The target is bacterial hypoxanthine phosphoribosyltransferase.

Target sequence: MQDDVAKVLVSEEEIEKKCKELAQQIEADYQKKGQVPIIVGLLKGSVPFMAELIKYFTFDCEIDFMKVSSYEGTRSIGDVRIDMDMTLSTKGRPILLVEDIIDTGRTLVSVKKMFKNKGATDVKVVSLLDKPSRRTFDINADYVGFSVPDEFVVGYGLDYNQKYRNLPYIGVLKPEIYED

Starting minibinder sequence: MKKKEKLIKEIEELEKALQKYLRLFKKGKIAFSGIISKNPKVREEKIEALEMFVNIIIRKIKKKKKELQ

Computed backbone of the complex, before any changes:
């Protein structure tokens, strides 16, 4: 499994330090507003990042999960299919959405729109990784861990064919693994 | 010596994080309503997410304790 990785982009220690910094920034922003968000993780890739991030929070936050996938119909741009919705009500609540990576921004546009339609008072996004070279929608996360180049990244929850999620770092997958 | 003291402190912080998650779970602050869902796919996926949360912390604690010997 590690033999399939060409190089390490972000080490475990770097991720842990960043998560502490992000958590402090996020908590301060919510405390300034007197708010406690529902923290929503997108399954399954965001879970390792979410687990590291939340352990640095001092407020009692609510946690939920949802699972979305791409919609392949000829319908509106940015639509996603909800494979598993969260169970907590979002009406009148601030939402902190946790993502593993934002590349095109498609999922982010659709999910933020969905939360607004369900009556969320605010929707903020924290993403471990940002791949701005792949952006096709005019949208950004509110908090970003690391910006990565246009390479195939795995680890810390990010997978290829359900593999590599458990790597404790972010690495670049060798092209021969995913091409052809 | 300084490496050993750092590891002990890191283990203590991880153990506190684990207790924090257990407290949040007991208080119902981690939404497990899908665990009691009659939809078995929703129940299975929520349980899996919870197991990932806990196991990440446990694995880090075990690794650091092994480094201490």

Every structure and binding outcome here is a prediction from a modelled interface, not a measurement.

## Variant 1: F53L

The predicted binding outlook for F53L is neutral. On the binder's second helix, Phe53 lies against target Val47, Pro48's neighbours Met50 and Ala51, and the hydrophobic Ile54 and Phe65. The smaller leucine reaches only Met50 and Ala51, and binder Tyr21 loses a hydrogen bond to the target's Lys55 backbone. However, binder Leu50 now meets Phe65, which may compensate. The starting design remains the best so far.

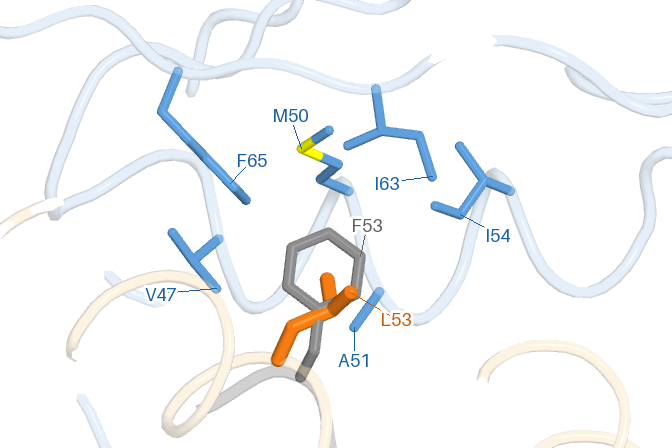
F53L, with the old side chain gray, the new one orange, and target Val47, Met50, Ala51, Ile54, Ile63 and Phe65 blue. These views use one predicted model apiece and draw its polar contacts as dashes; the text counts only contacts that most of the models share.

## Variant 2: K63R

Once K63R is made, the binder is predicted to hold the target more tightly. This second-helix position forms a salt bridge with target Glu12 both before and after, and binder Lys20 gains a hydrogen bond to the target's Lys55 backbone. Arginine's broad guanidinium group may pair with the carboxylate better than lysine's amine does. K63R is carried forward.

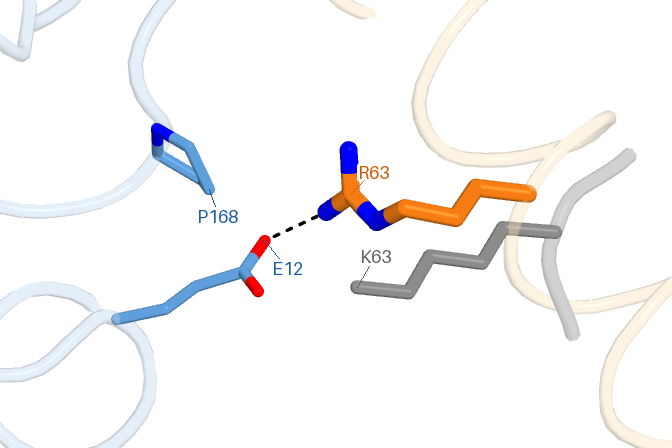
K63R beside target Glu12 and Pro168.

## Variant 3: F32L+R63K

The binder bearing F32L+R63K is expected to stick less well than the best design so far. Phe32, on the binder's strand, rests against target Phe65 before the edit, while Arg63 pairs with target Glu12. The variant cannot be placed reliably, so its contacts are unknown. R63K undoes the previous gain, which leaves the cost of F32L uncertain. Neither edit is kept.

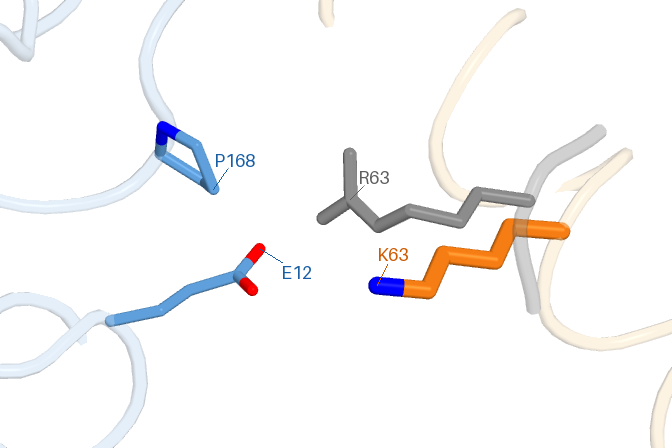
R63K with target Glu12 and Pro168.

## Variant 4: F32L+E44K+R63K

Per the model, F32L+E44K+R63K probably impairs recognition of the target. Binder Leu32 fails to keep phenylalanine's contact with target Phe65, and position 44 on the second helix has no lasting target partner with either charge. Binder Lys63 still pairs with target Glu12, but the hydrogen bond from binder Lys20 to target Lys55 disappears. Lost aromatic packing and the return to lysine may both contribute, and the edits are dropped.

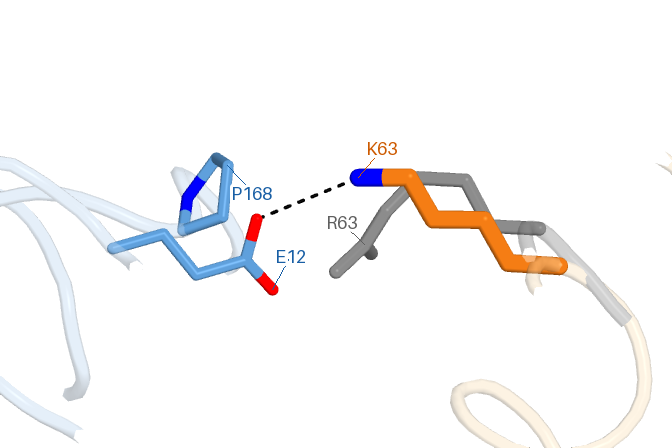
The R63K edit of this variant, near target Glu12 and Pro168.

## Variant 5: A17I+L18V+E45I

For A17I+L18V+E45I, computed affinity falls far below the best design so far. Beforehand, Ala17 on the binder's first helix touches target Lys55, while its neighbour Leu18 has no consistent target contact. Glu45 on the second helix lies against target Met84 and forms a salt bridge with Lys67. No dependable pose emerges for the variant. Isoleucine cannot supply that salt bridge and might crowd position 17, but these effects cannot be separated. All three edits are discarded.

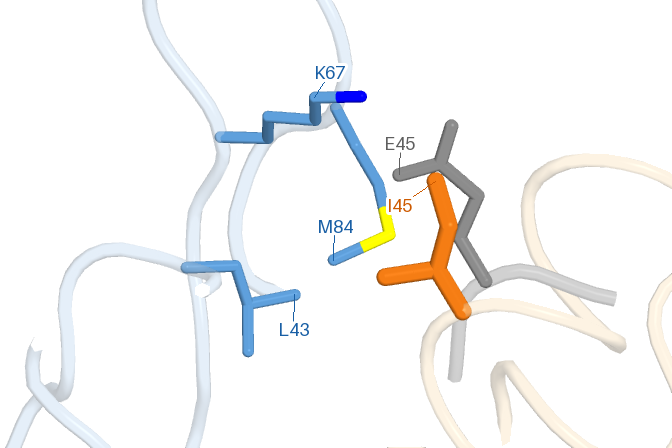
E45I among target Leu43, Lys67 and Met84.

## Variant 6: A17L+Y21F+L24S

The modelled outlook for A17L+Y21F+L24S is negative. Along the unedited first helix, Ala17 meets target Lys55, Leu24 meets target Asp60, and Tyr21 touches target Ile54 while hydrogen bonding to the backbone of Ala51 and Lys55. Phenylalanine lacks tyrosine's hydroxyl, a plausible cost, although the variant's placement is uncertain and either size change could also matter. The best design so far is unchanged.

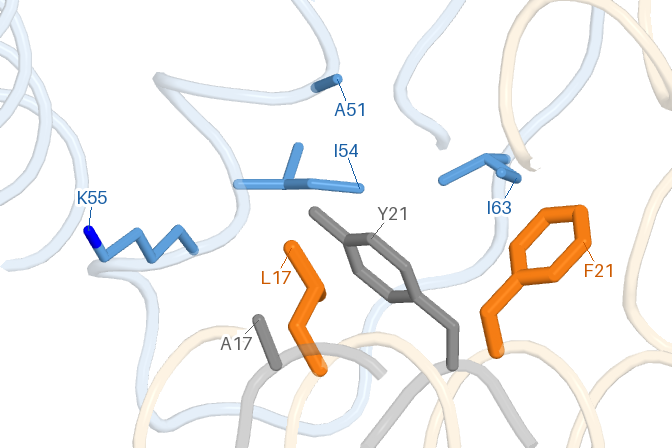
Y21F and A17L with target Ala51, Ile54, Lys55 and Ile63.

## Variant 7: E45R+K46Y

With E45R+K46Y in place, the binder is predicted to hold the target more loosely. On the second helix, Glu45 pairs with target Lys67, while Lys46 pairs with target Asp64 and hydrogen bonds to Thr87; both touch target Met84. The new side chains cannot make those salt bridges, and arginine may repel Lys67. Without a trustworthy pose, neither edit can be blamed alone, and the pair is set aside.

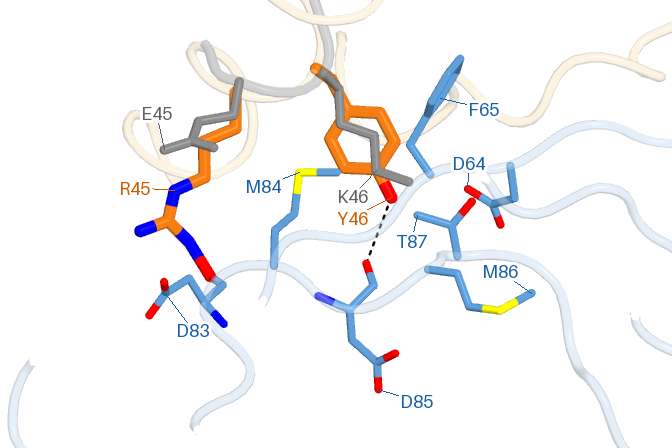
K46Y and E45R near target Asp64, Phe65 and the stretch from Asp83 to Thr87.

## Variant 8: A31F+A49L

The binder carrying A31F+A49L is expected to stick better than the best design so far. Leu49, on the second helix, keeps alanine's partners, target Leu43 and Phe65, and may fill that hydrophobic space more completely. On the strand, Ala31 makes a backbone hydrogen bond with target Ile63 and touches Asp64 and Leu88, whereas Phe31 has no persistent contact.

Elsewhere, binder Tyr21 gains packing against target Ala51, and binder Leu24 and Phe25 against target Ile63. Binder Val42 and Met52 leave target Met84 and Pro48, respectively, and Tyr21 loses its hydrogen bond to target Lys55. This mixed exchange does not show which edit helps. Both are carried forward with K63R.

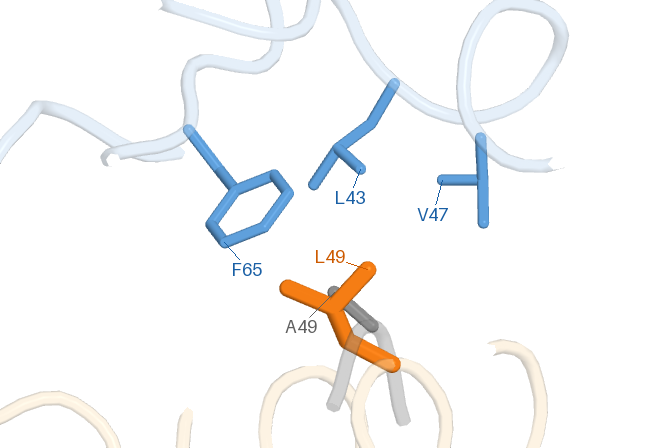
A49L beside target Leu43, Val47 and Phe65.

## Variant 9: Y21Q+G28M

According to the model, Y21Q+G28M probably impairs recognition severely. Binder Tyr21 lies across target Ala51, Ile54 and Lys55 and hydrogen bonds to the Ala51 backbone. Gly28, in a binder loop, only grazes target Ile63, Thr87 and Leu88. The variant has no reliable placement. Glutamine may miss the ring's packing, and methionine may disfavor a turn that glycine allows. Neither is retained.

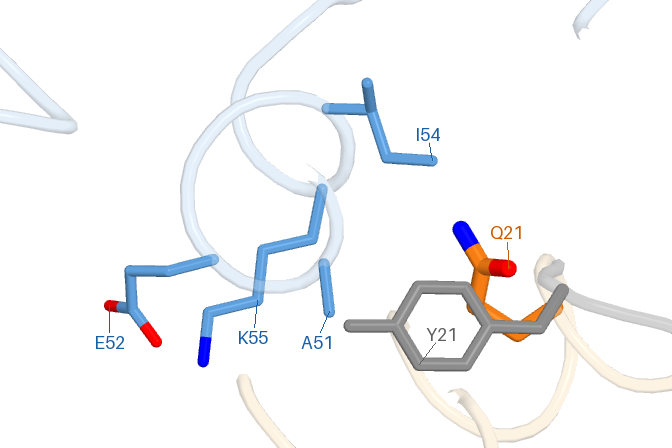
Y21Q with target Ala51, Glu52, Ile54 and Lys55.

## Variant 10: Y21F+I56V

For Y21F+I56V, predicted affinity declines steeply from the best design so far. The edits remove the hydroxyl from binder Tyr21, which hydrogen bonds to target Ala51, and shorten second-helix Ile56, which rests on target Pro48. The new contacts cannot be established. Every variant replacing Tyr21 fares worse, suggesting that both ring and hydroxyl matter, though none changes it alone. Both edits are dropped.

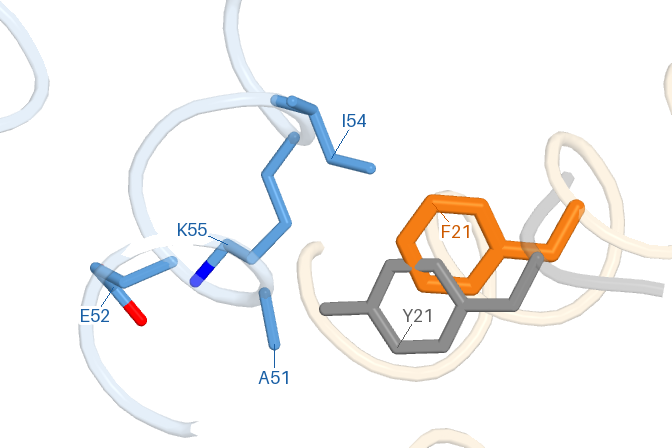
Y21F next to target Ala51, Glu52, Ile54 and Lys55.

## Variant 11: F53V+I56D+K60M

The computed binding outlook for F53V+I56D+K60M is strongly negative. On the second helix, Phe53 covers target Val47, Met50, Ala51 and Phe65, Ile56 meets target Pro48, and Lys60 forms salt bridges with target Glu16 and Glu52. No convincing pose results. Likely costs include reduced packing, a carboxylate facing nonpolar surface and lost charge pairing, even though methionine would remove a like charge near target Lys55. The variant is discarded.

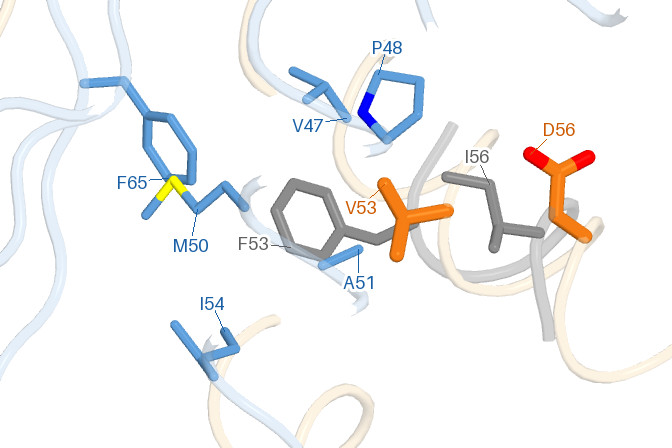
F53V and I56D laid onto the earlier design's pose, with target Val47, Pro48, Met50, Ala51, Ile54 and Phe65.

## Variant 12: I30K+F53W

Once I30K+F53W is introduced, the binder is predicted to bind far more loosely. Ile30 on the binder's strand and Phe53 on its second helix both contact target Phe65, with Phe53 also covering Val47, Met50 and Ala51. The variant's position is unresolved, but lysine may bring charge to this hydrophobic patch, and tryptophan may be too bulky for it. Neither edit goes forward.

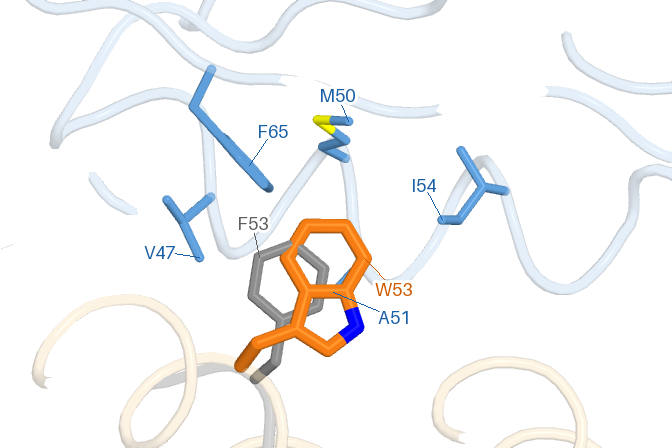
F53W among target Val47, Met50, Ala51, Ile54 and Phe65.

## Variant 13: I30V

The binder bearing I30V is expected to stick about as well as the best design so far. The shorter strand residue gives up target Phe65 and only brushes Ile63, Asp64 and Thr87. Isoleucine's contact with Phe65 therefore seems dispensable, but valine offers no advantage and Ile30 stays.

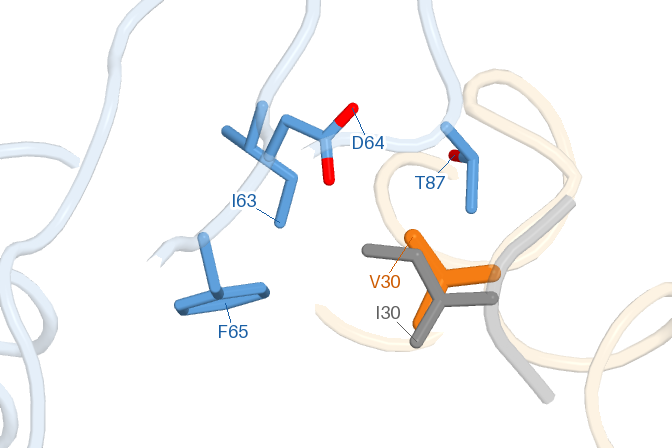
I30V with target Ile63, Asp64, Phe65 and Thr87.

## Variant 14: K20Q+L24E+L49Y

Per the model, K20Q+L24E+L49Y probably weakens recognition greatly. Binder Lys20 hydrogen bonds to the backbone of target Ile54, Lys55 and Phe57. Binder Leu24 touches target Ile54 and Ile63, and binder Leu49 sits against target Leu43 and Phe65. With no credible pose, explanations are tentative: glutamine may lose the backbone bonds, glutamate may be repelled near target Asp60, and tyrosine may overfill leucine's space. None is kept.

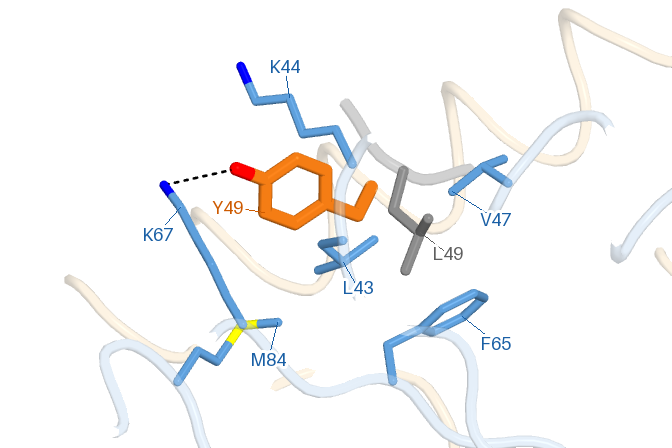
L49Y amid target Leu43, Lys44, Val47, Phe65, Lys67 and Met84.

## Variant 15: E10K+L24R+K46Y

For E10K+L24R+K46Y, predicted affinity improves greatly over the best design so far. On the first helix, Glu10 has no regular target partner, whereas Lys10 forms a salt bridge with target Glu16. Arg24 trades leucine's packing against target Ile54 and Ile63 for hydrogen bonds to the backbone of Phe57 and Phe59, a role suited to its long, donor-rich side chain. On the second helix, Lys46 touches only target Met84 in the best design so far. Tyr46 keeps that contact, spreads over Asp64, Phe65 and Thr87, and hydrogen bonds to Asp64.

The pose also shifts. Binder Lys29 and Phe31 gain backbone hydrogen bonds with target Cys61, and Lys29 pairs with target Asp60. Binder Ala17 leaves target Lys55, and binder Lys20 loses its bonds to target Ile54 and Lys55. No single edit can take the credit, and K46Y's poorer showing alongside E45R suggests that context matters. All three are kept.

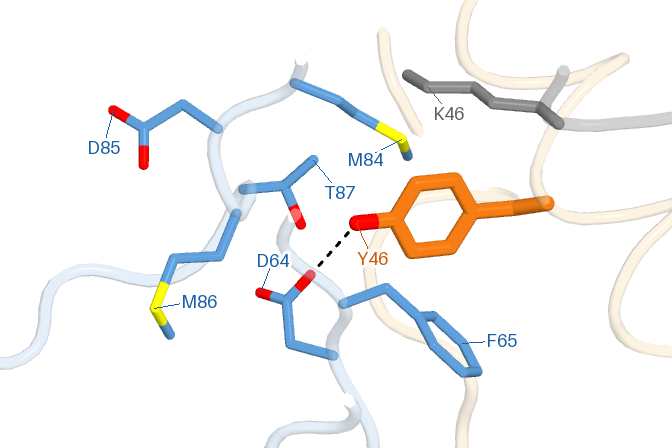
K46Y with target Asp64, Phe65 and the stretch from Met84 to Thr87.

## What the target wants

The best design overall carries E10K+L24R+A31F+K46Y+A49L+K63R. It is predicted to bind far better than the start, and its interface is modelled with confidence.

Final sequence: MKKKEKLIKKIEELEKALQKYLRRFKKGKIFFSGIISKNPKVREEYIELLEMFVNIIIRKIKRKKKELQ

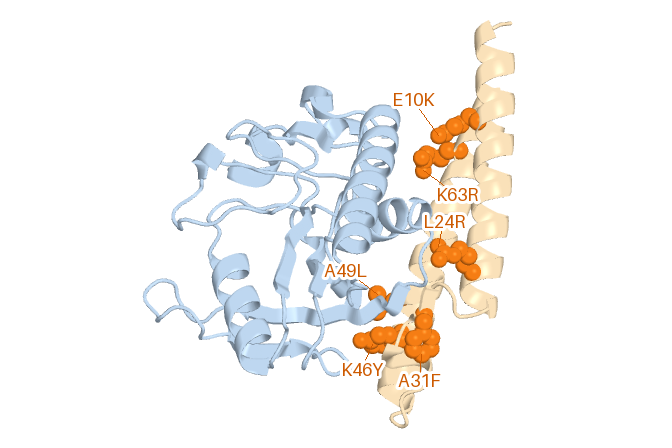
The whole final complex, with the target pale blue, the binder pale orange and side chains that differ from the start as orange spheres.

The predictions favor a hydrophobic center, with binder Phe32, Leu49, Phe53 and Ile56 covering the target surface around Leu43, Val47, Pro48, Ala51 and Phe65. Leucine is tolerated at binder position 53 and valine at 30, each tested in an earlier design. Tyrosines at binder positions 21 and 46 combine ring packing with hydrogen bonds, while the backbone of binder Lys29, Phe31 and Ser33 pairs with the target strand at Cys61 and Ile63.

Around this center, the predictions favor positive side chains. Binder Lys10, Lys29, Lys60, Arg63 and Lys64 meet the target's acidic Glu12, Glu16, Glu52 and Asp60, and binder Arg24 bonds to the target backbone. Arginine over lysine at 63 is the only gain traced to a single edit.

On the binder, the predictions argue against replacing Tyr21, putting charge at 30 or 56, placing an acid at 24, removing the acid at 45, or using tyrosine at 49 or tryptophan at 53. Each of these cautions is inferred from variants with several edits.